# Editing a nanobody against a helical face of histone H3/H4

A glutamate stands out from this helical site, with a lysine to one side and a patch of hydrophobic side chains to the other. It belongs to a Streptosporangiaceae protein annotated as histone H3/H4, and the binder is a nanobody. All structures and binding effects here are predicted by computer, and none is measured.

Target sequence: MRSDLVRAAELIVSSSRLKELQECSALLRKTRQRAEEIVTHAKRVLADAEREGDVERIMTCASQYEQARAAYCRVVNAYITLCRRINQERQELLRDCQEQPDGLVSGHA

Starting nanobody: EVQLVESGGGLVQTGDSLRLSCAASGSLFNIQYDAWFRQAPGKQRELVARVFRDGDILYADFAKVRFTISRDTAKQTVYLQMSSLRPEDTAVYYCAVFKSSDFYWGQGTQVTVSS

This is the structural model for those sequences.
């Protein structure tokens, strides 16, 4: 009786946590897409500067391109990490839904 | 801090080949942009070739067929292999690298191509 109620509450919390992570993932995916667009634009601007031959502009645009690439890489790494976390939470939730008589194994972190 | 030393310049004949070297003293860790520029007498400095950290290379139109940029990370050296040299290639050639939000330049090496 008490372990059944604790199990039900922990499943609700785990489901809510997974939903929040999935919402964060959707936002981070859009941020990744915008960061990719910024990198693409910065590379085009650098190529234009290289074609024009303005050395000072080339130096500035190269710095901006590298900063954009670094930011994009940070966003990609964050997105991959979040996707791994979501998969872990999904597997733990699925396992907890299949367990029954001994009460809930535990909450999930 | 990065210090750059160019070498390999000199006087050559039309049609000759020449390899320029740019040796870096100090750490090349996080070098993001390695490039060769040149400046002919009375002209503005122009890009010859550059390579990004990921290996993406760009050549100026005049260099696409005749010049090759390469990097030896073990020796911390960037090369410019120049083939089929012409009198219009006569210039001071400069090595440049981008690191830590700054560009670093070498002193330049003179290449003179006689007819």
């Amino acid at each position: 009786m008490r372990s059944d109620l604790v199990r039900a509450a922990e499943l609700i919390v785990s489901s809510s946590r997974l939903k929040e992570l999935q919402e964060c993932s959707a936002l981070l995916r859009k941020t990744r897409q915008r960061a990719e667009e910024i990198v693409t634009h910065a590379k085009r601007v650098l190529a234009d500067a290289e074609r024009e031959g303005d050395v000072e502009r080339i130096m500035t645009c190269a710095s901006q391109y590298e900063q954009a690439r670094a930011a994009y890489c940070r966003v990609v790494n964050a997105y991959i990490t979040l996707c791994r976390r979501i998969n872990q939470e999904r597997q733990e939730l699925l396992r907890d839904c299949q367990e029954q008589p001994d009460g809930l194994v535990s909450g999930h972190a | 801090e990065v210090q750059l030393v160019e070498s390999g310049g000199g006087l050559v004949q039309t049609g000759d080949s020449l390899r320029l070297s740019c040796a870096a003293s100090g750490s090349l860790f996080n070098i993001q942009y390695d490039a060769w520029f040149r400046q002919a007498p009375g002209k503005q400095r122009e890009l010859v070739a550059r390579v990004f950290r990921d290996g993406d290379i760009l050549y100026a139109d005049f260099a696409k067929v005749r010049f090759t940029i390469s990097r030896d990370t073990a020796k911390q050296t960037v090369y410019l292999q120049m083939s089929s040299l012409r009198p219009e290639d006569t210039a001071v050639y400069y090595c440049a690298v981008f690191k830590s939000s700054d560009f670093y330049w070498g002193q330049g090496t003179q290449v003179t191509v006689s007819s």

Numbering is sequential along each chain, not by an antibody scheme. That glutamate is the target's Glu50, met at the start by the binder's Tyr33, Leu47 and Arg50. The binder's Phe37, Arg45 and Trp105 (framework) and Phe103 (CDR3) cover the target's hydrophobic patch of Val55, Ile58 and Met59.

Every edit is to the binder. Each mutant is made from, and compared with, the best design so far, called the working design.

## Arginine 50 to histidine, phenylalanine 52 to methionine, aspartate 54 to glutamine

All three edits fall in CDR2. Arg50 forms a salt bridge with the target's Glu50, Phe52 rests against its Lys43, Leu46 and Tyr65, and Asp54 has no stable partner. Predicted affinity decreases sharply, and no reliable pose emerges. Histidine is short and mostly neutral, so a lost salt bridge is a plausible cause, though the edits cannot be separated.

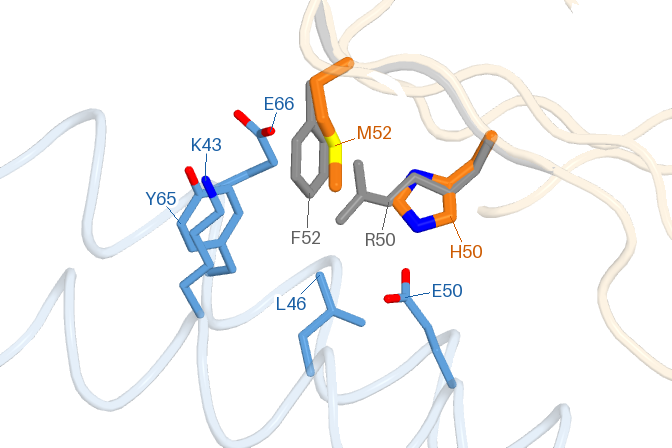
Arginine 50 to histidine and phenylalanine 52 to methionine, overlaid on the earlier pose near target Lys43, Glu50 and Tyr65, with old side chains gray, new ones orange and target residues blue. In every panel, a dashed line is a polar contact in that particular model; the text counts only contacts that most of the models share.

## Aspartate 34 to isoleucine

Asp34, in CDR1, makes no lasting contact with the target. With isoleucine there, predicted affinity increases, and this becomes the working design. Ile34 also stays clear, but neighboring Tyr33 now packs against the target's Glu50. The effect is probably indirect: isoleucine suits a β-strand and may steady the loop's base.

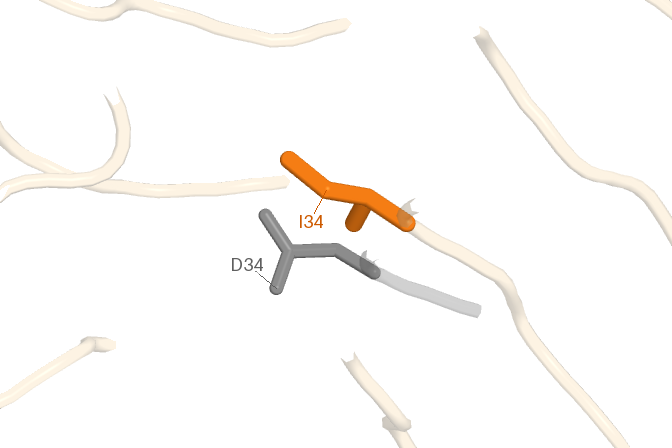
Aspartate 34 to isoleucine, with no target residue close enough to draw.

## Tyrosine 33 to isoleucine, phenylalanine 52 to tyrosine

Tyr33 lies against the target's Leu46 and Glu50 and hydrogen-bonds to the latter, while Phe52 covers its Lys43, Leu46 and Tyr65. The pair brings a large decrease in predicted affinity and an uncertain pose. Isoleucine cannot make that hydrogen bond, and the added hydroxyl at 52 may fit poorly; either could contribute.

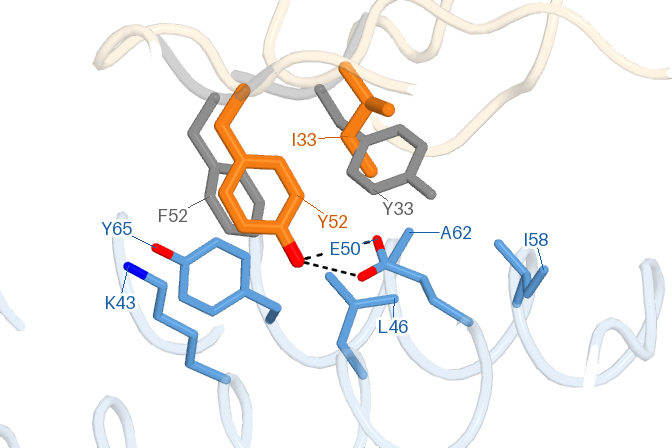
Tyrosine 33 to isoleucine and phenylalanine 52 to tyrosine, beside target Leu46, Glu50 and Tyr65.

## Arginine 50 to proline, aspartate 54 to asparagine, phenylalanine 103 to leucine

Arg50 pairs with the target's Glu50, Asp54 grazes its Lys43, and Phe103 sits on its Met59 and Ala62. Predicted affinity decreases steeply, with no dependable placement of the binder. Proline is the natural suspect, since it removes the charge and can distort a strand.

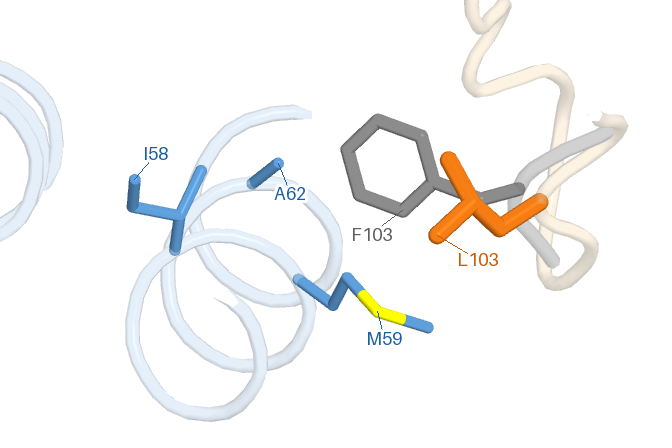
Phenylalanine 103 to leucine, overlaid on the earlier pose beside target Ile58, Met59 and Ala62.

## Aspartate 56 to serine, leucine 58 to alanine, phenylalanine 98 to arginine

In CDR2, Asp56 bridges to the target's Lys43 and Leu58 leans on its Glu50; in CDR3, Phe98 lies over its Ala62, Ser63 and Glu66. This mutant's predicted affinity decreases greatly, and its pose is unresolved. It gives up an ion pair, trims a hydrophobic contact and puts a charge where a ring packed, so the blame may be shared.

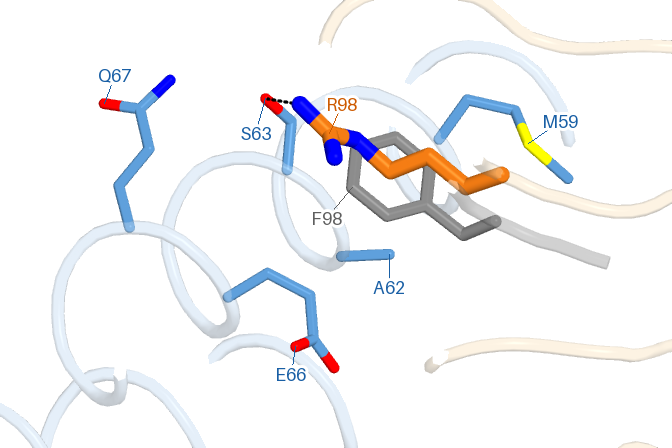
Phenylalanine 98 to arginine, near target Ala62, Ser63 and Glu66.

## Tyrosine 33 to valine, phenylalanine 52 to arginine, aspartate 56 to threonine

Tyr33 hydrogen-bonds to the target's Glu50, Phe52 packs around its Leu46, and Asp56 pairs with its Lys43. Predicted affinity is essentially unchanged, so the working design stays. Val33 and Thr56 fall out of contact, but Arg52 forms a salt bridge with the target's Glu50, despite lying near its like-charged Lys43. The binder's Leu47 also gains a backbone hydrogen bond with the target's Gly53. These gains may offset the losses.

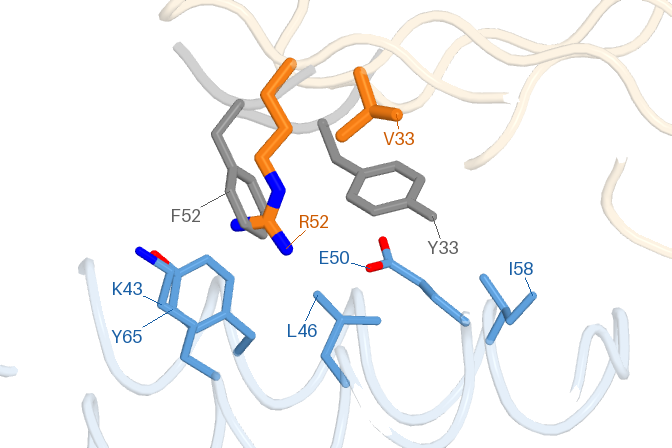
Tyrosine 33 to valine and phenylalanine 52 to arginine, with target Lys43, Leu46 and Glu50.

## Phenylalanine 52 to tryptophan, phenylalanine 98 to arginine, phenylalanine 103 to tyrosine

These rings rest on the target's Leu46, Ala62 and Met59 respectively, among other residues. A large decrease in predicted affinity follows, and no pose can be trusted. Arginine at 98 recurs from an earlier large decrease, but crowding by the bigger rings is also possible.

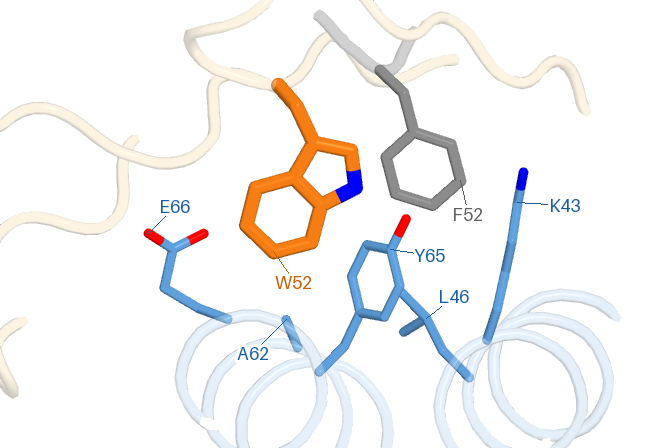
Phenylalanine 52 to tryptophan, beside target Lys43, Leu46 and Tyr65.

## Phenylalanine 52 to leucine, phenylalanine 98 to leucine

Phe52 contacts the target's Lys43, Leu46 and Tyr65, and Phe98 its Ala62, Ser63 and Glu66. Predicted affinity increases, and both leucines are carried forward. Leu52 only brushes the target, whereas Leu98 keeps the ring's partners. The backbones of the binder's Ser100 and Ser101 now hydrogen-bond to the target's Glu66, and Tyr33 reaches its Ala62. Smaller side chains may let CDR3 settle closer, though neither edit can be credited alone.

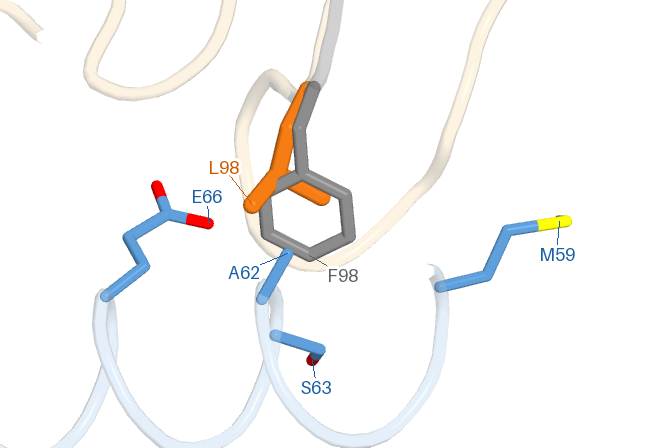
Phenylalanine 98 to leucine, over target Ala62, Ser63 and Glu66.

## Isoleucine 31 to alanine, aspartate 102 to arginine

Neither Ile31 in CDR1 nor Asp102 in CDR3 holds a contact with the target. Predicted affinity hardly moves, and the edits are dropped. The new residues also stay off the interface, which probably explains why even a charge reversal is tolerated.

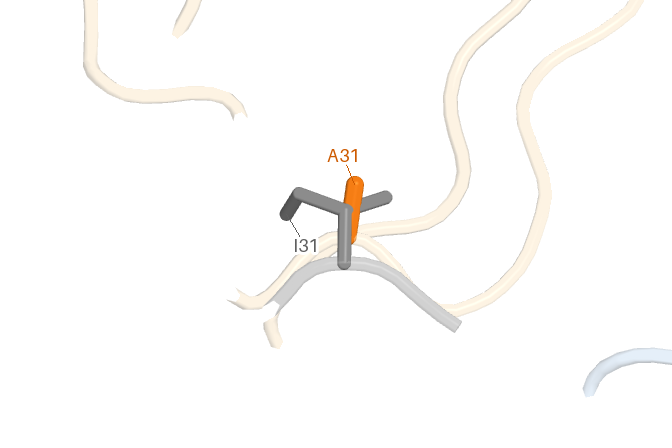
Isoleucine 31 to alanine, with no target residue near enough to show.

## Lysine 99 to asparagine, phenylalanine 103 to leucine

In CDR3, Lys99 skims the target's Glu66 and Phe103 covers its Met59 and Ala62. This mutant is level with the working design in predicted affinity and is not kept. Asn99 makes no contact and Leu103 retains only Met59, which the binder's Tyr33 and Phe37 now also reach. Neighbors seem able to make up for the missing ring.

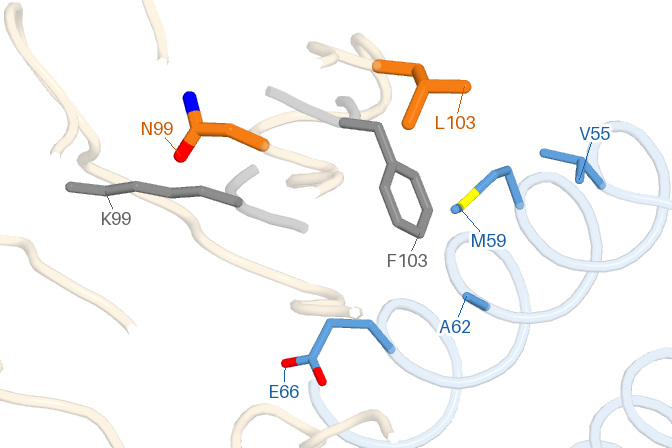
Lysine 99 to asparagine and phenylalanine 103 to leucine, near target Met59, Ala62 and Glu66.

## Arginine 50 to glutamine

The binder's Arg50 packs against the target's Glu50 and forms a salt bridge with it. On this edit alone, predicted affinity decreases sharply and the pose becomes unreliable. Glutamine can hydrogen-bond but is shorter and uncharged. Together with the histidine and proline mutants, this suggests the position needs arginine's charge and reach.

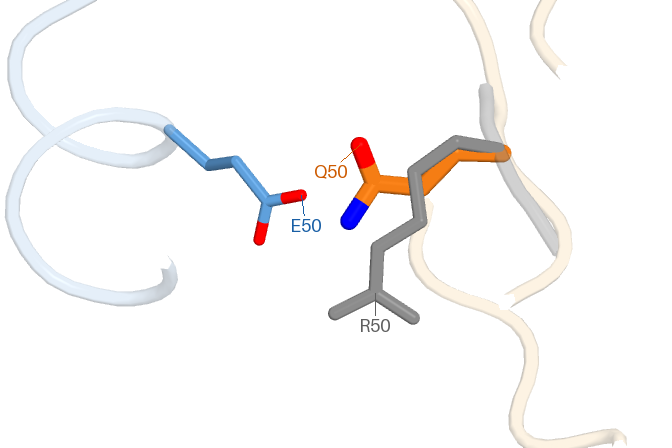
Arginine 50 to glutamine, overlaid on the earlier pose opposite target Glu50.

## Leucine 98 to asparagine

Leu98 lies across the target's Ala62, Ser63 and Glu66. The swap leaves predicted affinity about where it was, and leucine stays. Asn98 loses Glu66, still packs on the other two and hydrogen-bonds to Ser63. A compact polar residue apparently fits this partly polar surface too.

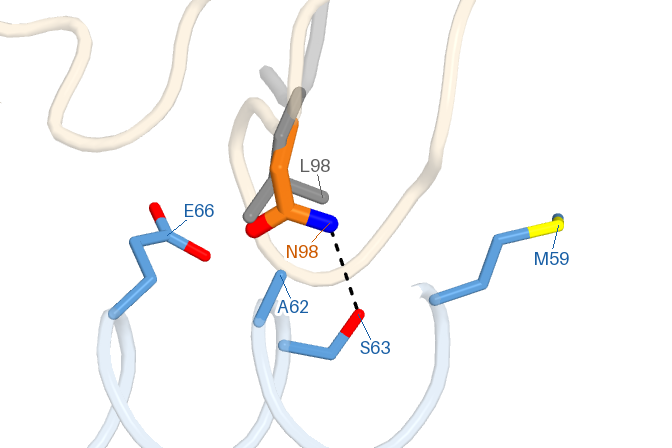
Leucine 98 to asparagine, beside target Ala62, Ser63 and Glu66.

## Aspartate 56 to tryptophan, leucine 98 to lysine

Asp56 pairs with the target's Lys43, and Leu98 packs on the helix from its Ala62 to Glu66. Here predicted affinity decreases. Trp56 merely leans on Lys43, and Lys98 forms no salt bridge with Glu66. The binder's Arg53 does, but the CDR3 backbone loses its hydrogen bonds to that glutamate. Those bonds and the Lys43 ion pair are the likely cost.

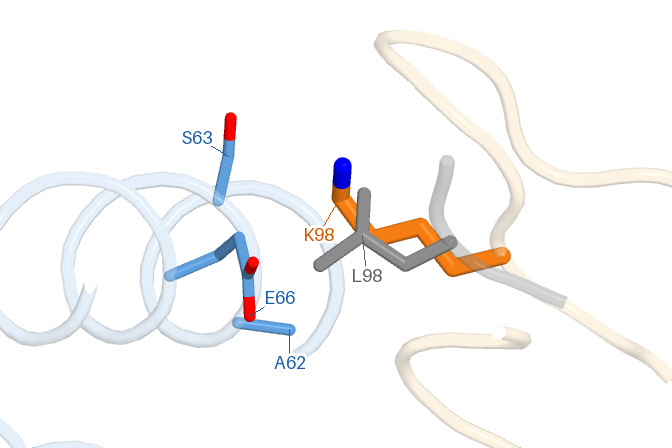
Leucine 98 to lysine, with target Ala62, Ser63 and Glu66.

## Serine 101 to glycine

Ser101, in CDR3, hydrogen-bonds through its backbone to the target's Ser63 and Glu66, and also bonds to its Gln67. Predicted affinity holds steady, and the edit is set aside. Gly101 keeps only the backbone bond to Glu66, so the others appear dispensable.

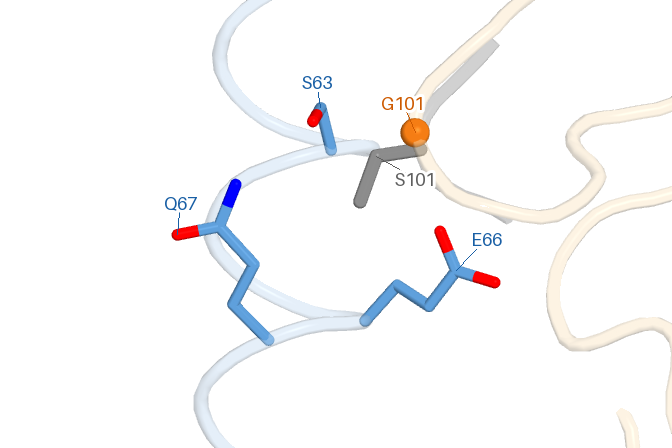
Serine 101 to glycine, near target Ser63, Glu66 and Gln67.

## Arginine 53 to glutamate

Arg53, in CDR2, has no regular partner on the target. Reversing its charge makes no real difference to predicted affinity, and arginine is retained. Glu53 does form a salt bridge with the target's Arg69, but an ion pair at the rim may gain little over contact with water.

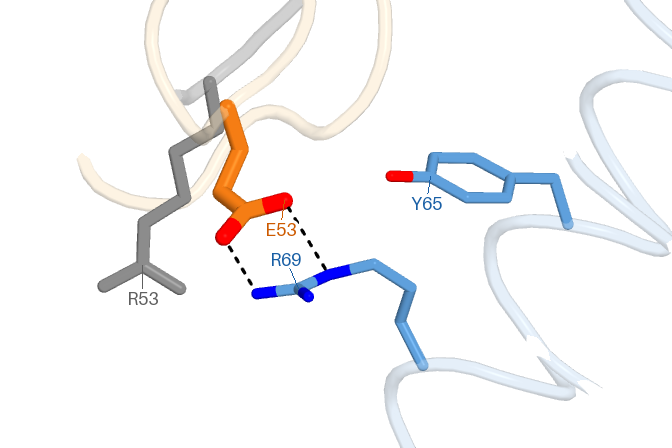
Arginine 53 to glutamate, facing target Tyr65 and Arg69.

## Isoleucine 31 to alanine, glutamine 32 to phenylalanine, serine 101 to glycine

In CDR1, Ile31 is off the interface and Gln32 rests on the target's Glu66; Ser101 bonds to its Ser63, Glu66 and Gln67. Predicted affinity increases, and all three edits enter the working design. Phe32 spreads over the target's Tyr65, Glu66 and Arg69, where a ring can meet both aromatic and long aliphatic surfaces. Ala31 makes no contact, and Gly101 keeps the backbone bond to Glu66. Both appeared in earlier neutral mutants, so Phe32 is the likeliest contributor, though it is not tested alone.

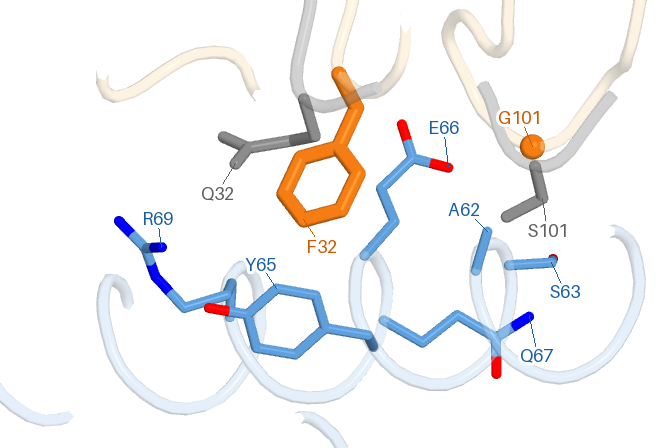
Glutamine 32 to phenylalanine and serine 101 to glycine, with target Tyr65, Glu66 and Arg69.

## Phenylalanine 103 to tryptophan

Phe103 sits on the target's Met59 and Ala62. With the larger ring, predicted affinity stays much the same, and phenylalanine remains. Trp103 packs on Met59 and hydrogen-bonds to its backbone and to the target's Ser63, but loses Ala62. It looks like an even trade.

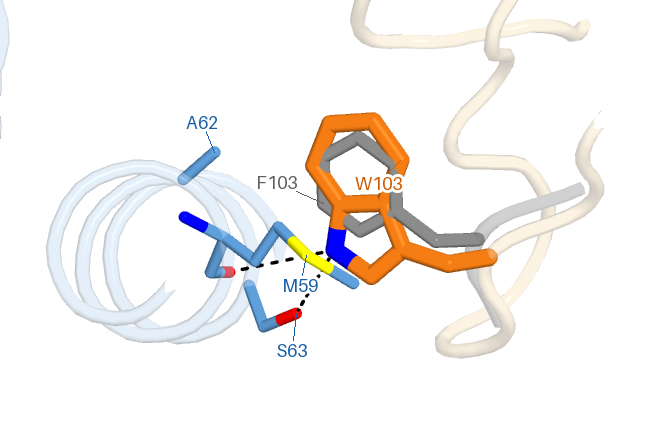
Phenylalanine 103 to tryptophan, beside target Met59, Ala62 and Ser63.

## Phenylalanine 32 to asparagine, leucine 58 to isoleucine, leucine 98 to phenylalanine

Phe32 covers the target's Tyr65, Glu66 and Arg69, Leu58 touches its Glu50, and Leu98 its Ala62 and Glu66. The result is a decrease in predicted affinity. Asn32 hydrogen-bonds to Glu66 but abandons Tyr65 and Arg69, Ile58 shifts to the target's Ala47, and Phe98 exchanges Ala62 for Ser63. The binder's Ser100 loses its backbone bond to Glu66. Undoing parts of two earlier gains probably explains the decline.

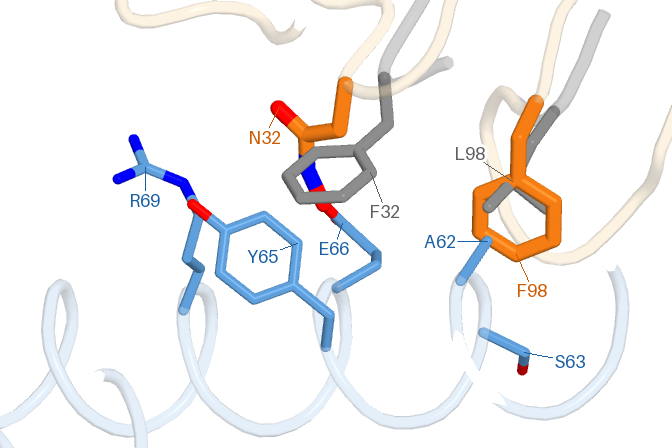
Phenylalanine 32 to asparagine and leucine 98 to phenylalanine, near target Tyr65, Glu66 and Arg69.

## Aspartate 54 to asparagine, leucine 98 to asparagine, glycine 101 to leucine

Asp54 grazes the target's Arg69, Leu98 packs on its Ala62 and Glu66, and Gly101 offers that glutamate a backbone hydrogen bond. Predicted affinity decreases with this set. Asn54 remains marginal and Asn98 again bonds to the target's Ser63, but Leu101 loses the Glu66 bond. Since asparagine at 98 was tolerated before, bulk at 101 may be displacing the loop.

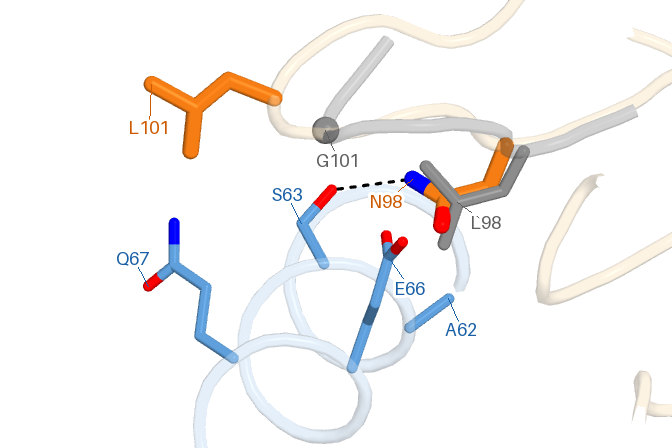
Leucine 98 to asparagine and glycine 101 to leucine, with target Ser63, Glu66 and Gln67.

## What this target wants

The best design carries Ala31, Phe32, Ile34, Leu52, Leu98 and Gly101. Its predicted affinity is far above the start's, and its interface is modelled with confidence.

Final nanobody: EVQLVESGGGLVQTGDSLRLSCAASGSLFNAFYIAWFRQAPGKQRELVARVLRDGDILYADFAKVRFTISRDTAKQTVYLQMSSLRPEDTAVYYCAVLKSGDFYWGQGTQVTVSS

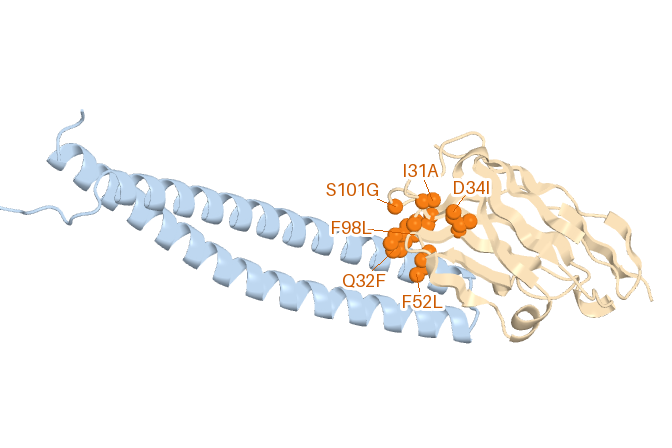
The final complex, with the target pale blue, the binder pale orange and side chains that differ from the start as orange spheres.

Most clearly, the predictions favor arginine at binder position 50 opposite the target's Glu50, with Tyr33, Leu47 and Leu58 around it. They also favor a ring at 32 over the target's Tyr65 and Arg69, and isoleucine at 34 behind the interface. Leucine suits 52, a compact uncharged residue suits 98, and a small one at 101 lets the CDR3 backbone bond to the target's Glu66.

The binder's Asp56 pairs with the target's Lys43, although one mutant manages without it. Its Phe37, Arg45 and Trp105, never edited, cover the target's hydrophobic patch alongside position 103, which accepts phenylalanine, leucine or tryptophan.

Above all, the predictions argue against replacing Arg50. More tentatively, since these come from combined edits, they disfavor a positive charge at 98, rings larger than phenylalanine at 52, and bulk at 101.